The target was a pyridoxamine 5'-phosphate oxidase family protein from a Dehalococcoidia bacterium.

Target sequence: MIVGVERDSGPPSLSPSYYVMDGQDMLISTTSKRQKARSVRKNPEITLCVLDESFPFPYLTVYGKGAIDDDPTAALDVIIRIRERVSGKPLDEAGRKQAAETVEQEGRVALRVTPERFFSTPARAGQRRS

Starting minibinder sequence: SRRERLLERTERRLGRAARQARRRGDNRIFYAFYAAHLYFRFLRRRARRGSFKEVRREARREARRLPPRFREHFLDILDDSSSDLAYIWENLQ

Predicted complex (target, then binder):
């Protein structure tokens, strides 16, 4: 679960998206024509608000650099990994073909976010009890 | 259902995030988190519908009833999440 916020003079762009990790980087599936992808190409500075069940706080703010990878293979890998995470099981050949069709039909690209700085929101009192 | 539980968890987490953003005075983040919270509540209430396309169309119509500060965020979230949510509708029961 990822919510991206651009912190410039323009309105922020936030959308709930699933993500996967690649080492220290975060990978997100988006379309090349969406404002999120266009904004990253123009200005790589990105701010995300990340929600994860493992966090002891409501969300983590991530400041970093975003890069669009136009390689359809990168986009396909991200979509497959997200779908496997959501379903809890590996995709079969039919599922992989459907993911490839999605990449092609929707113009999907991978957004790679390299974190540089973090800010966690304070936990509520008794977080470990809730 | 797995779909309903996923949507409910997401709705709850977005609600908590929105409340925390409000407490910090981060209004731009609050409006986005709260818009997302409302969208996932809308989806959760319709988790048993067979067609995500129809649910999405209904959500787009309902967005017109939102205050302007939430509406743009709601529509952005609706559009950006459609592929993931369509997959959820097809593959989680």
């Amino acid at each position: 679960m990822i919510v991206g916020v651009e912190r410039d003079s323009g309105p922020p762009s936030l959308s709930p998206s699933y993500y996967v990790m690649d080492g220290q980087d975060m990978l997100i599936s988006t379309t090349s024509k969406r404002q999120k992808a266009r904004s990253v190409r123009k200005n790589p500075e990105i701010t995300l608000c990340v929600l994860d069940e493992s966090f002891p706080f409501p969300y983590l703010t991530v400041y970093g650099k975003g890069a669009i990878d136009d390689d359809p293979t990168a986009a396909l890998d991200v979509i497959i990994r997200i779908r496997e995470r959501v379903s809890g099981k590996p995709l079969d050949e039919a599922g992989r073909k459907q993911a490839a069709e999605t990449v092609e039909q929707e113009g999907r690209v991978a957004l790679r976010v390299t974190p540089e700085r973090f800010f966690s929101t304070p936990a509520r009192a008794g977080q470990r009890r809730s | 259902s797995r779909r309903e539980r996923l949507l409910e968890r997401t709705e709850r987490r977005l609600g908590r995030a929105a409340r925390q953003a409000r407490r910090r005075g981060d209004n731009r983040i609050f409006y986005a988190f709260y818009a997302a919270h409302l969208y996932f509540r809308f989806l959760r209430r319709r988790a048993r519908r067979g067609s995500f396309k129809e649910v999405r169309r209904e959500a787009r119509r309902e967005a017109r009833r939102l205050p302007p500060r939430f509406r743009e965020h709601f529509l952005d979230i609706l559009d950006d999440s459609s592929s993931d949510l369509a997959y959820i509708w097809e593959n989680l029961q």

All structures and binding effects were predicted computationally, and none was measured.

The first variant was R13Y/S81A. Binder R13, in helix 1, had rested against target L51 and E53, while S81, in helix 4, had grazed target P16. The pair was expected to lower affinity, so the starting design remained the baseline. Y13 kept only target L51, A81 made no lasting contact, and binder L14 and F33 both lost target L51. The rigid ring may have disturbed that nonpolar cluster, although S81A could also have contributed.

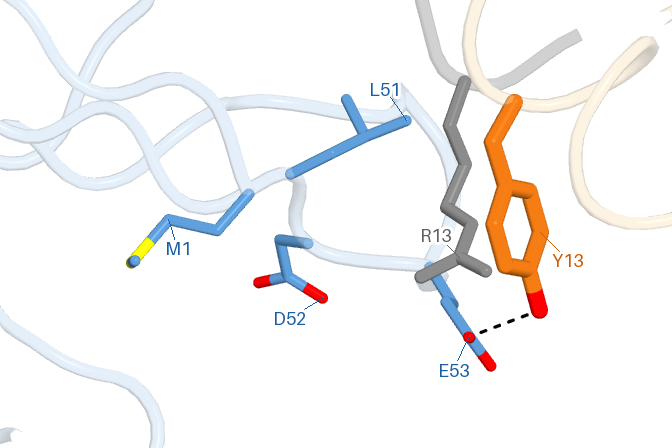
R13Y near target L51, D52 and E53, with the old side chain gray, the new one orange and target residues blue. Each close-up shows one of several predicted models, with close polar atoms joined by dashes; the text goes by what most predictions agree on, which may be fewer bonds.

S81L/Y87F changed helix 4, where the serine had brushed target P16 and the tyrosine had lain against target R83. Relative to the baseline, the predicted interaction was stronger, and both substitutions were carried forward. L81 packed against target P16 and Y18, and F87 against target R83, S87 and L91. Both probably buried more nonpolar surface, but their shares could not be separated.

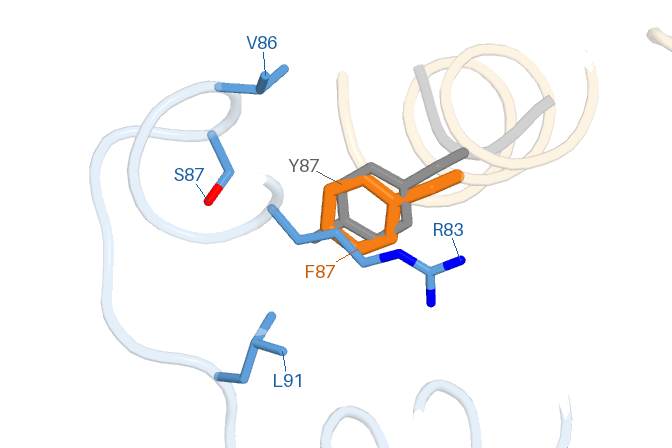
Y87F beside target R83, V86, S87 and L91.

F87L replaced the ring that now met target R83, S87 and L91. Its computed consequence for complex formation was a large loss, and F87 stayed. The binder could not be placed reliably on the target. Leucine is also hydrophobic, which suggested that the site needed the reach or flat face of a ring.

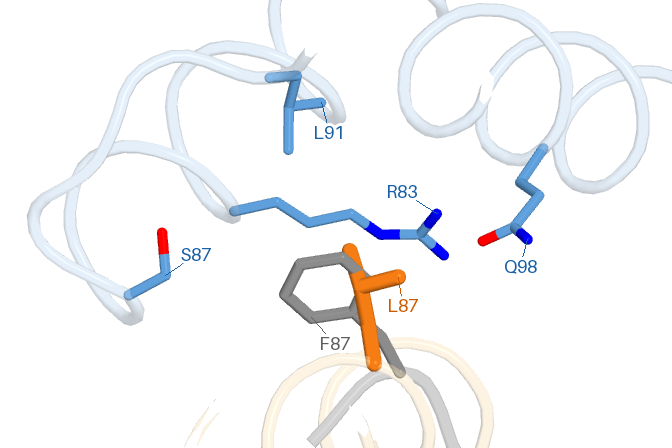
F87L with target R83, S87, L91 and Q98.

R13E/I77A altered an arginine that touched target D52 and E53, hydrogen bonding to the former's backbone, and a helix 4 isoleucine against target S15 and P16. The predictions suggested a more potent binder, and this became the baseline. E13 contacted target L51, D52 and E53 and bonded to the E53 backbone, while A77 retained target P16. Binder R12 gained a salt bridge to target E53, and binder R16 gained hydrogen bonds to the backbone of target F55 and F57. These additions may have outweighed the cost of placing glutamate beside two acids.

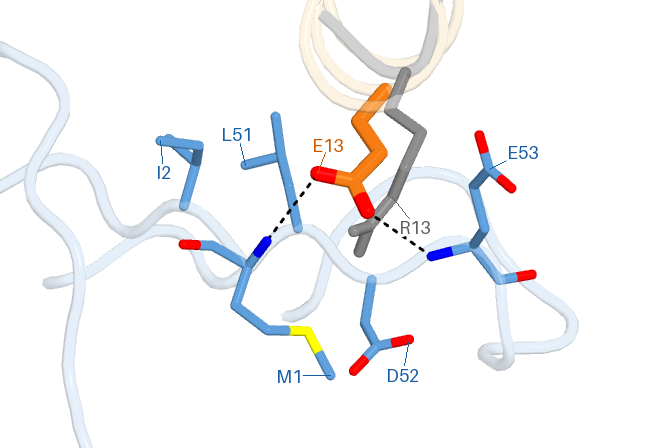
R13E alongside target L51, D52 and E53.

D84N/L92N put asparagines in place of a helix 4 aspartate on target Y18 and a loop leucine on target S87. It was expected to reduce affinity sharply and was dropped. No dependable bound structure emerged, leaving open whether the lost charge or the lost nonpolar side chain mattered more.

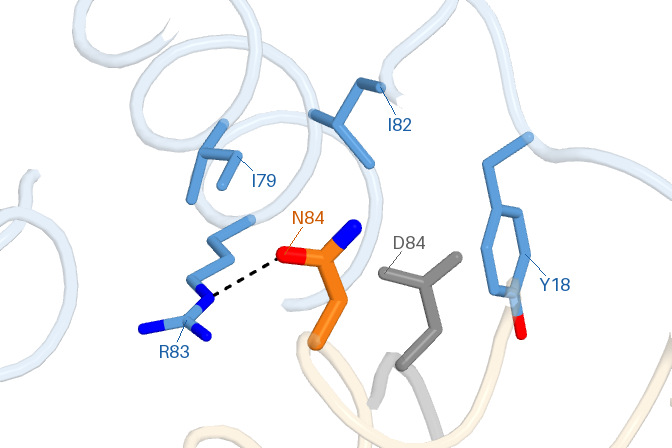
D84N near target Y18, I79, I82 and R83.

F33W/S83K enlarged the helix 2 ring seated on target C49, L51 and Y59, and replaced a helix 4 serine that skimmed target R83, T102, E106 and R108. The modelled interaction was much weaker than the baseline's, and neither substitution was kept. The binding arrangement was uncertain. Tryptophan may have been too bulky, or lysine may have been repelled by the target's arginines.

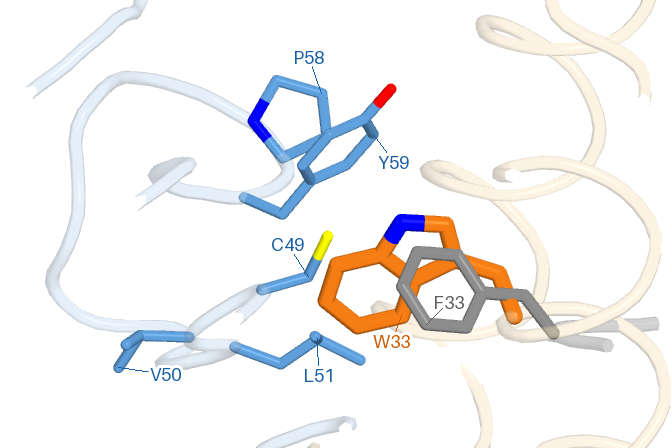
F33W laid onto the earlier design's pose, with target C49, L51 and Y59.

L81F/I88T changed two helix 4 residues that shared target Y18, with the leucine also touching target P16 and the isoleucine target V86. A large loss in complex formation was predicted, and the baseline stood. Without a trustworthy placement, crowding by phenylalanine and poorer nonpolar coverage by threonine both remained plausible.

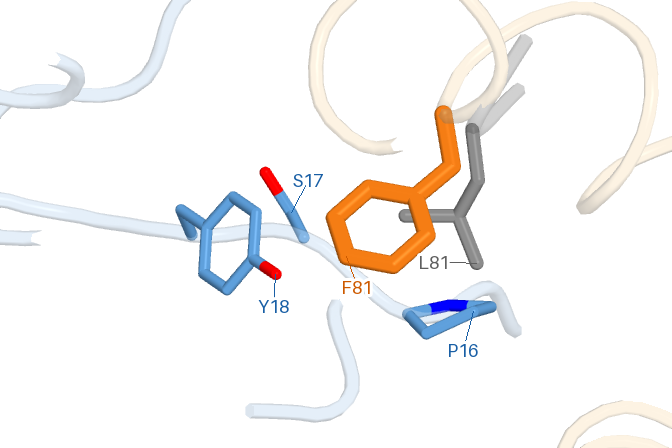
L81F beside target P16, S17 and Y18.

V55I added a carbon to a helix 3 residue with no persistent target contact. The variant appeared about equally potent in the predictions and was not adopted. I55 likewise stayed clear of the target, which probably explained the tolerance, although binder R16 lost its bond to target F55.

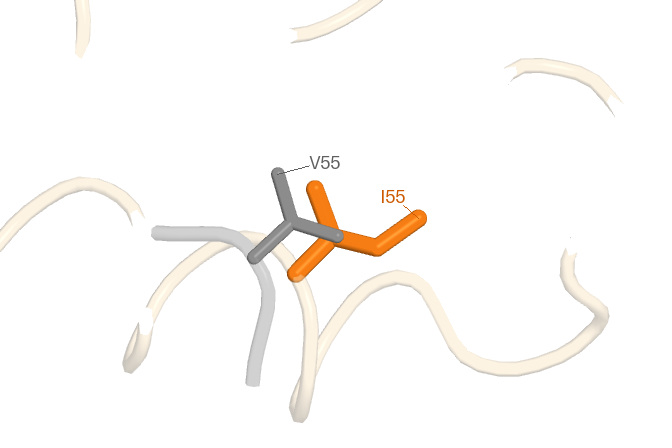
V55I, with no target residue close enough to be drawn.

D26G/L81E replaced a loop aspartate that lightly touched target Y59 and the leucine on target P16 and Y18. Affinity was expected to fall steeply, and the pair was discarded. The complex could not be modelled with confidence. Burying a carboxylate against two rings would probably be costly, though glycine might also have loosened the loop.

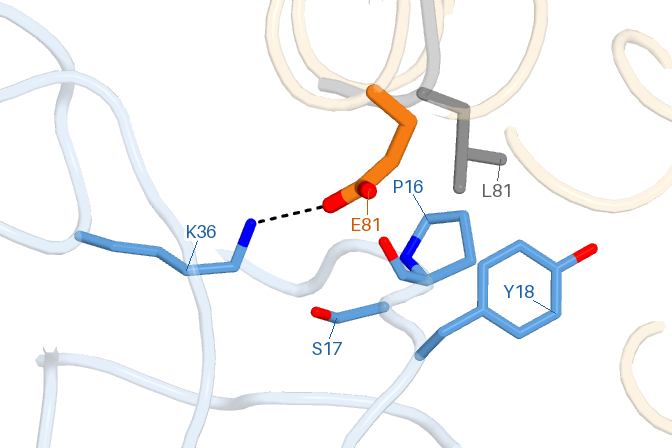
L81E with target P16, S17, Y18 and K36.

R28H/D80I changed a helix 2 arginine on target P12 and a helix 4 aspartate that hydrogen bonded to target S15 and formed a salt bridge with target R34. Compared with the baseline, computed binding was far weaker, and the variant was set aside. H28 met target L14 instead, while I80 merely leaned on target R34. Isoleucine could form neither polar interaction, a likely cost that was not isolated from R28H.

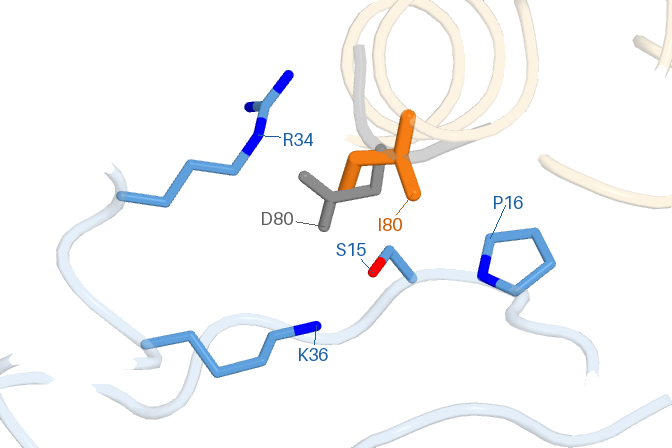
D80I near target S15, P16, R34 and K36.

R24V/F33V shortened a helix 1 arginine at the fringe of target Y59, F119 and T121, and the phenylalanine on target C49, L51 and Y59. The predicted effect on complex formation was a loss, so neither was retained. V24 only brushed target Y59, and V33 traded the ring's partners for target I2. Valine was probably too small to cover the patch that F33 had filled.

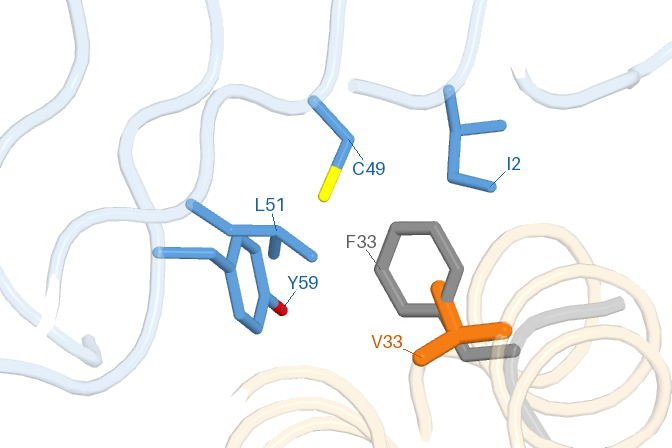
F33V among target I2, C49, L51 and Y59.

R28D/A77T reversed the charge of the residue on target P12 and enlarged the alanine on target P16. Modelling suggested a much less potent binder, and the baseline was unchanged. D28 left target P12 and scarcely reached target L14, whereas T77 stayed on target P16. Binder E13 also lost target L51 and its bond to the target E53 backbone. Like histidine, aspartate may have lacked arginine's reach, though neither was tried alone.

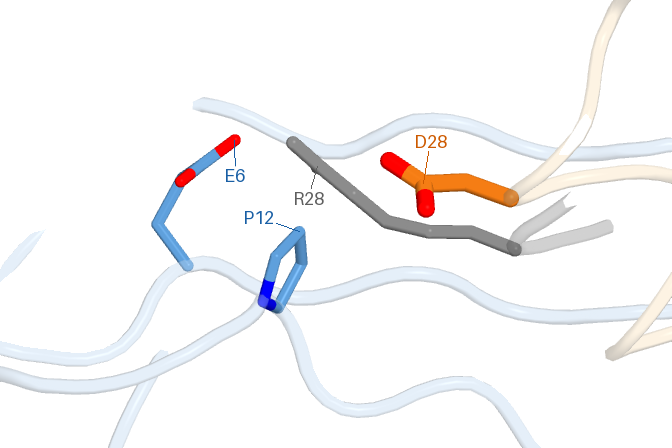
R28D beside target E6 and P12.

A36R/E72I replaced a helix 2 alanine against target P16 and a helix 4 glutamate with no stable target contact. It was expected to lower affinity greatly and was rejected. R36 kept target P16 and bonded to the backbone of target L14, while I72 remained unengaged. Binder L81 and D84 both lost target Y18, suggesting that accommodating arginine disrupted more valuable packing nearby.

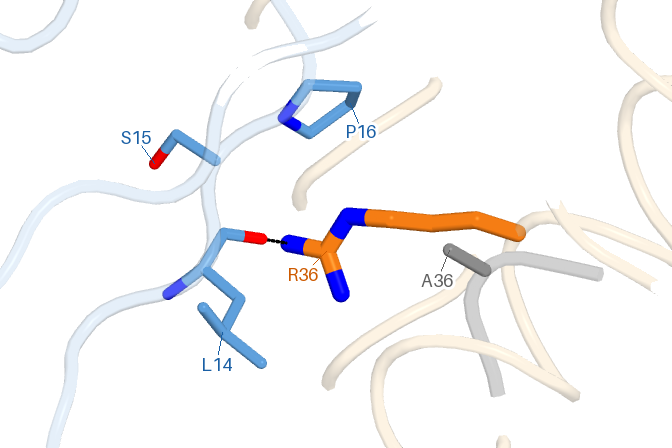
A36R with target L14, S15 and P16.

E13Q/E72R neutralized the glutamate against target L51, D52 and E53 and reversed the charge of the unengaged binder E72. The predicted interaction was about as strong as that of the baseline, which was retained. Q13 touched only target E53, and R72 sat near the like-charged target R7. Binder R12 lost its salt bridge and binder R16 its backbone bonds, perhaps cancelling any relief from repulsion between acids.

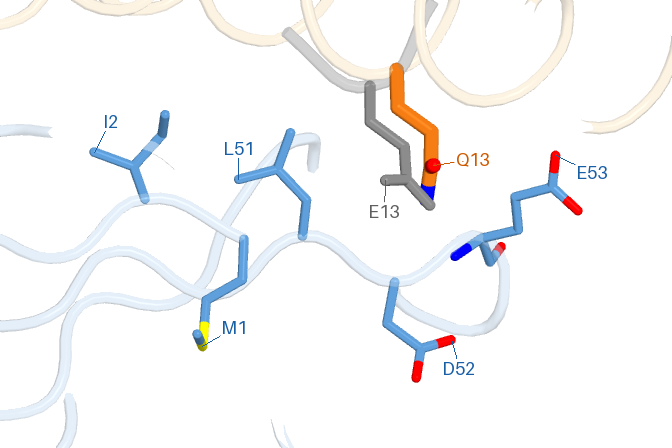
E13Q near target L51, D52 and E53.

E13Q/R24K paired the same neutralization with a lysine for the arginine that skirted target Y59, F119 and T121. Little difference in complex formation was computed, and neither substitution was taken forward. Q13 again kept only target E53, K24 packed against target T121, and binder R16 again lost its backbone bonds. Together, the glutamine variants suggested that binder position 13 did not require a negative charge.

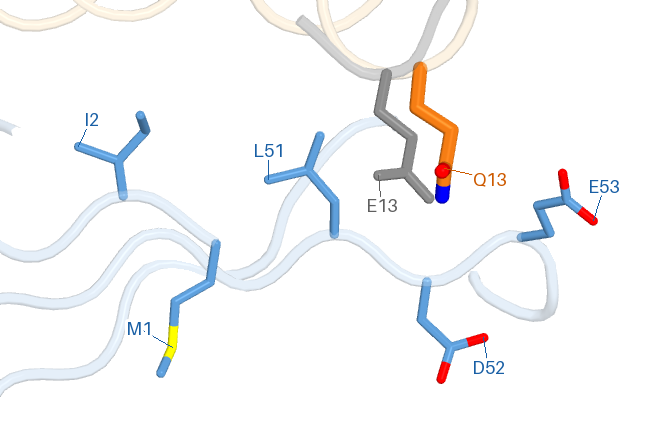
E13Q with target M1, I2, L51, D52 and E53.

F40W enlarged a helix 2 ring that had just reached target Y18. The binder was predicted to be far less potent, and F40 stayed. W40 packed against target P16 and Y18, but binder E13 lost target L51 and binder R16 lost its bond to target F55. The larger ring may have shifted the binder, though the contacts did not explain so large an effect.

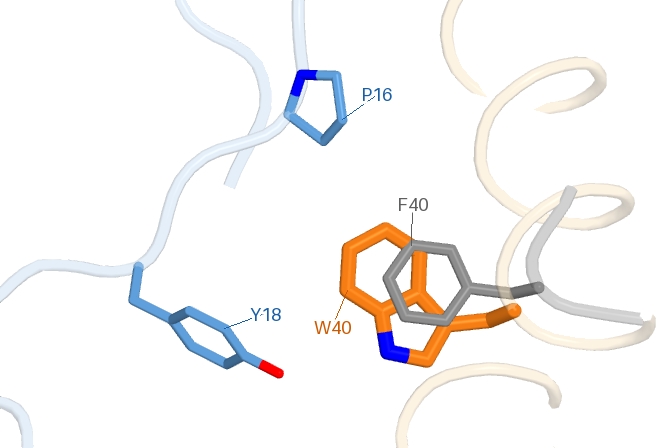
F40W beside target P16 and Y18.

L14Y replaced a helix 1 leucine that lay against target I2 and L51. It was expected to raise affinity and was adopted. Y14 preserved both contacts and added a hydrogen bond to the backbone of target M1. Binder I29 and F33 also gained target I2, and I29 regained target C49. Tyrosine probably suited the site because its ring maintained nonpolar packing while its hydroxyl could reach a backbone partner.

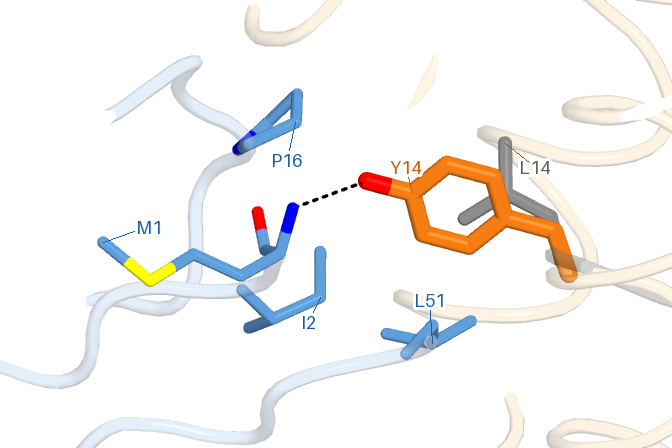
L14Y near target M1, I2, P16 and L51.

The best design overall carried R13E/L14Y/I77A/S81L/Y87F. It was predicted to bind far better than the starting design, with a confidently modelled interface.

Final sequence: SRRERLLERTEREYGRAARQARRRGDNRIFYAFYAAHLYFRFLRRRARRGSFKEVRREARREARRLPPRFREHFLDALDDLSSDLAFIWENLQ

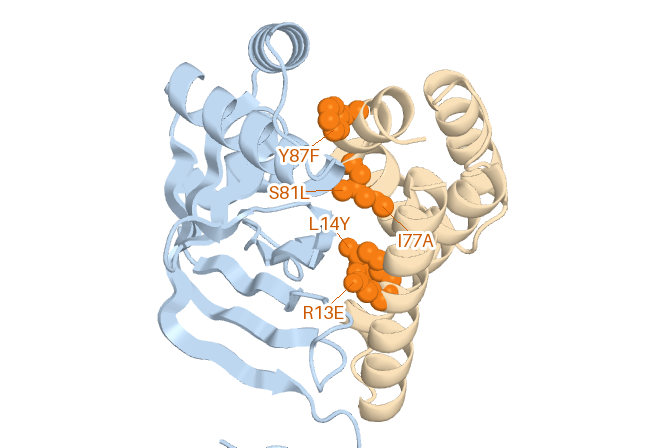
The whole final complex, with the target pale blue, the binder pale orange and the side chains that differ from the start as orange spheres.

The predictions favored closely fitted nonpolar side chains on three target patches. Around target I2, C49, L51 and Y59, they preferred tyrosine at binder position 14 and phenylalanine at 33, supported by binder I29. At target P16 and Y18, they favored leucine at binder position 81, with small residues at 36 and 77. Against target R83, S87 and L91, they favored an aromatic ring at binder position 87. Polar contacts complemented this packing: binder D80 engaged target S15, R34 and K36, binder R12 paired with target E53, and binder R16 bonded to the backbone of target F57. Binder position 13 accepted glutamate or glutamine.

The predictions argued most directly against leucine at binder position 87 and tryptophan at 40. Less certainly, because the substitutions came in pairs, they disfavored resizing binder F33, shortening R28, making D80 nonpolar, putting arginine at 36, placing a charge or ring at 81, and making I88 or L92 polar. Added local contacts did not ensure better predicted binding when packing elsewhere was lost.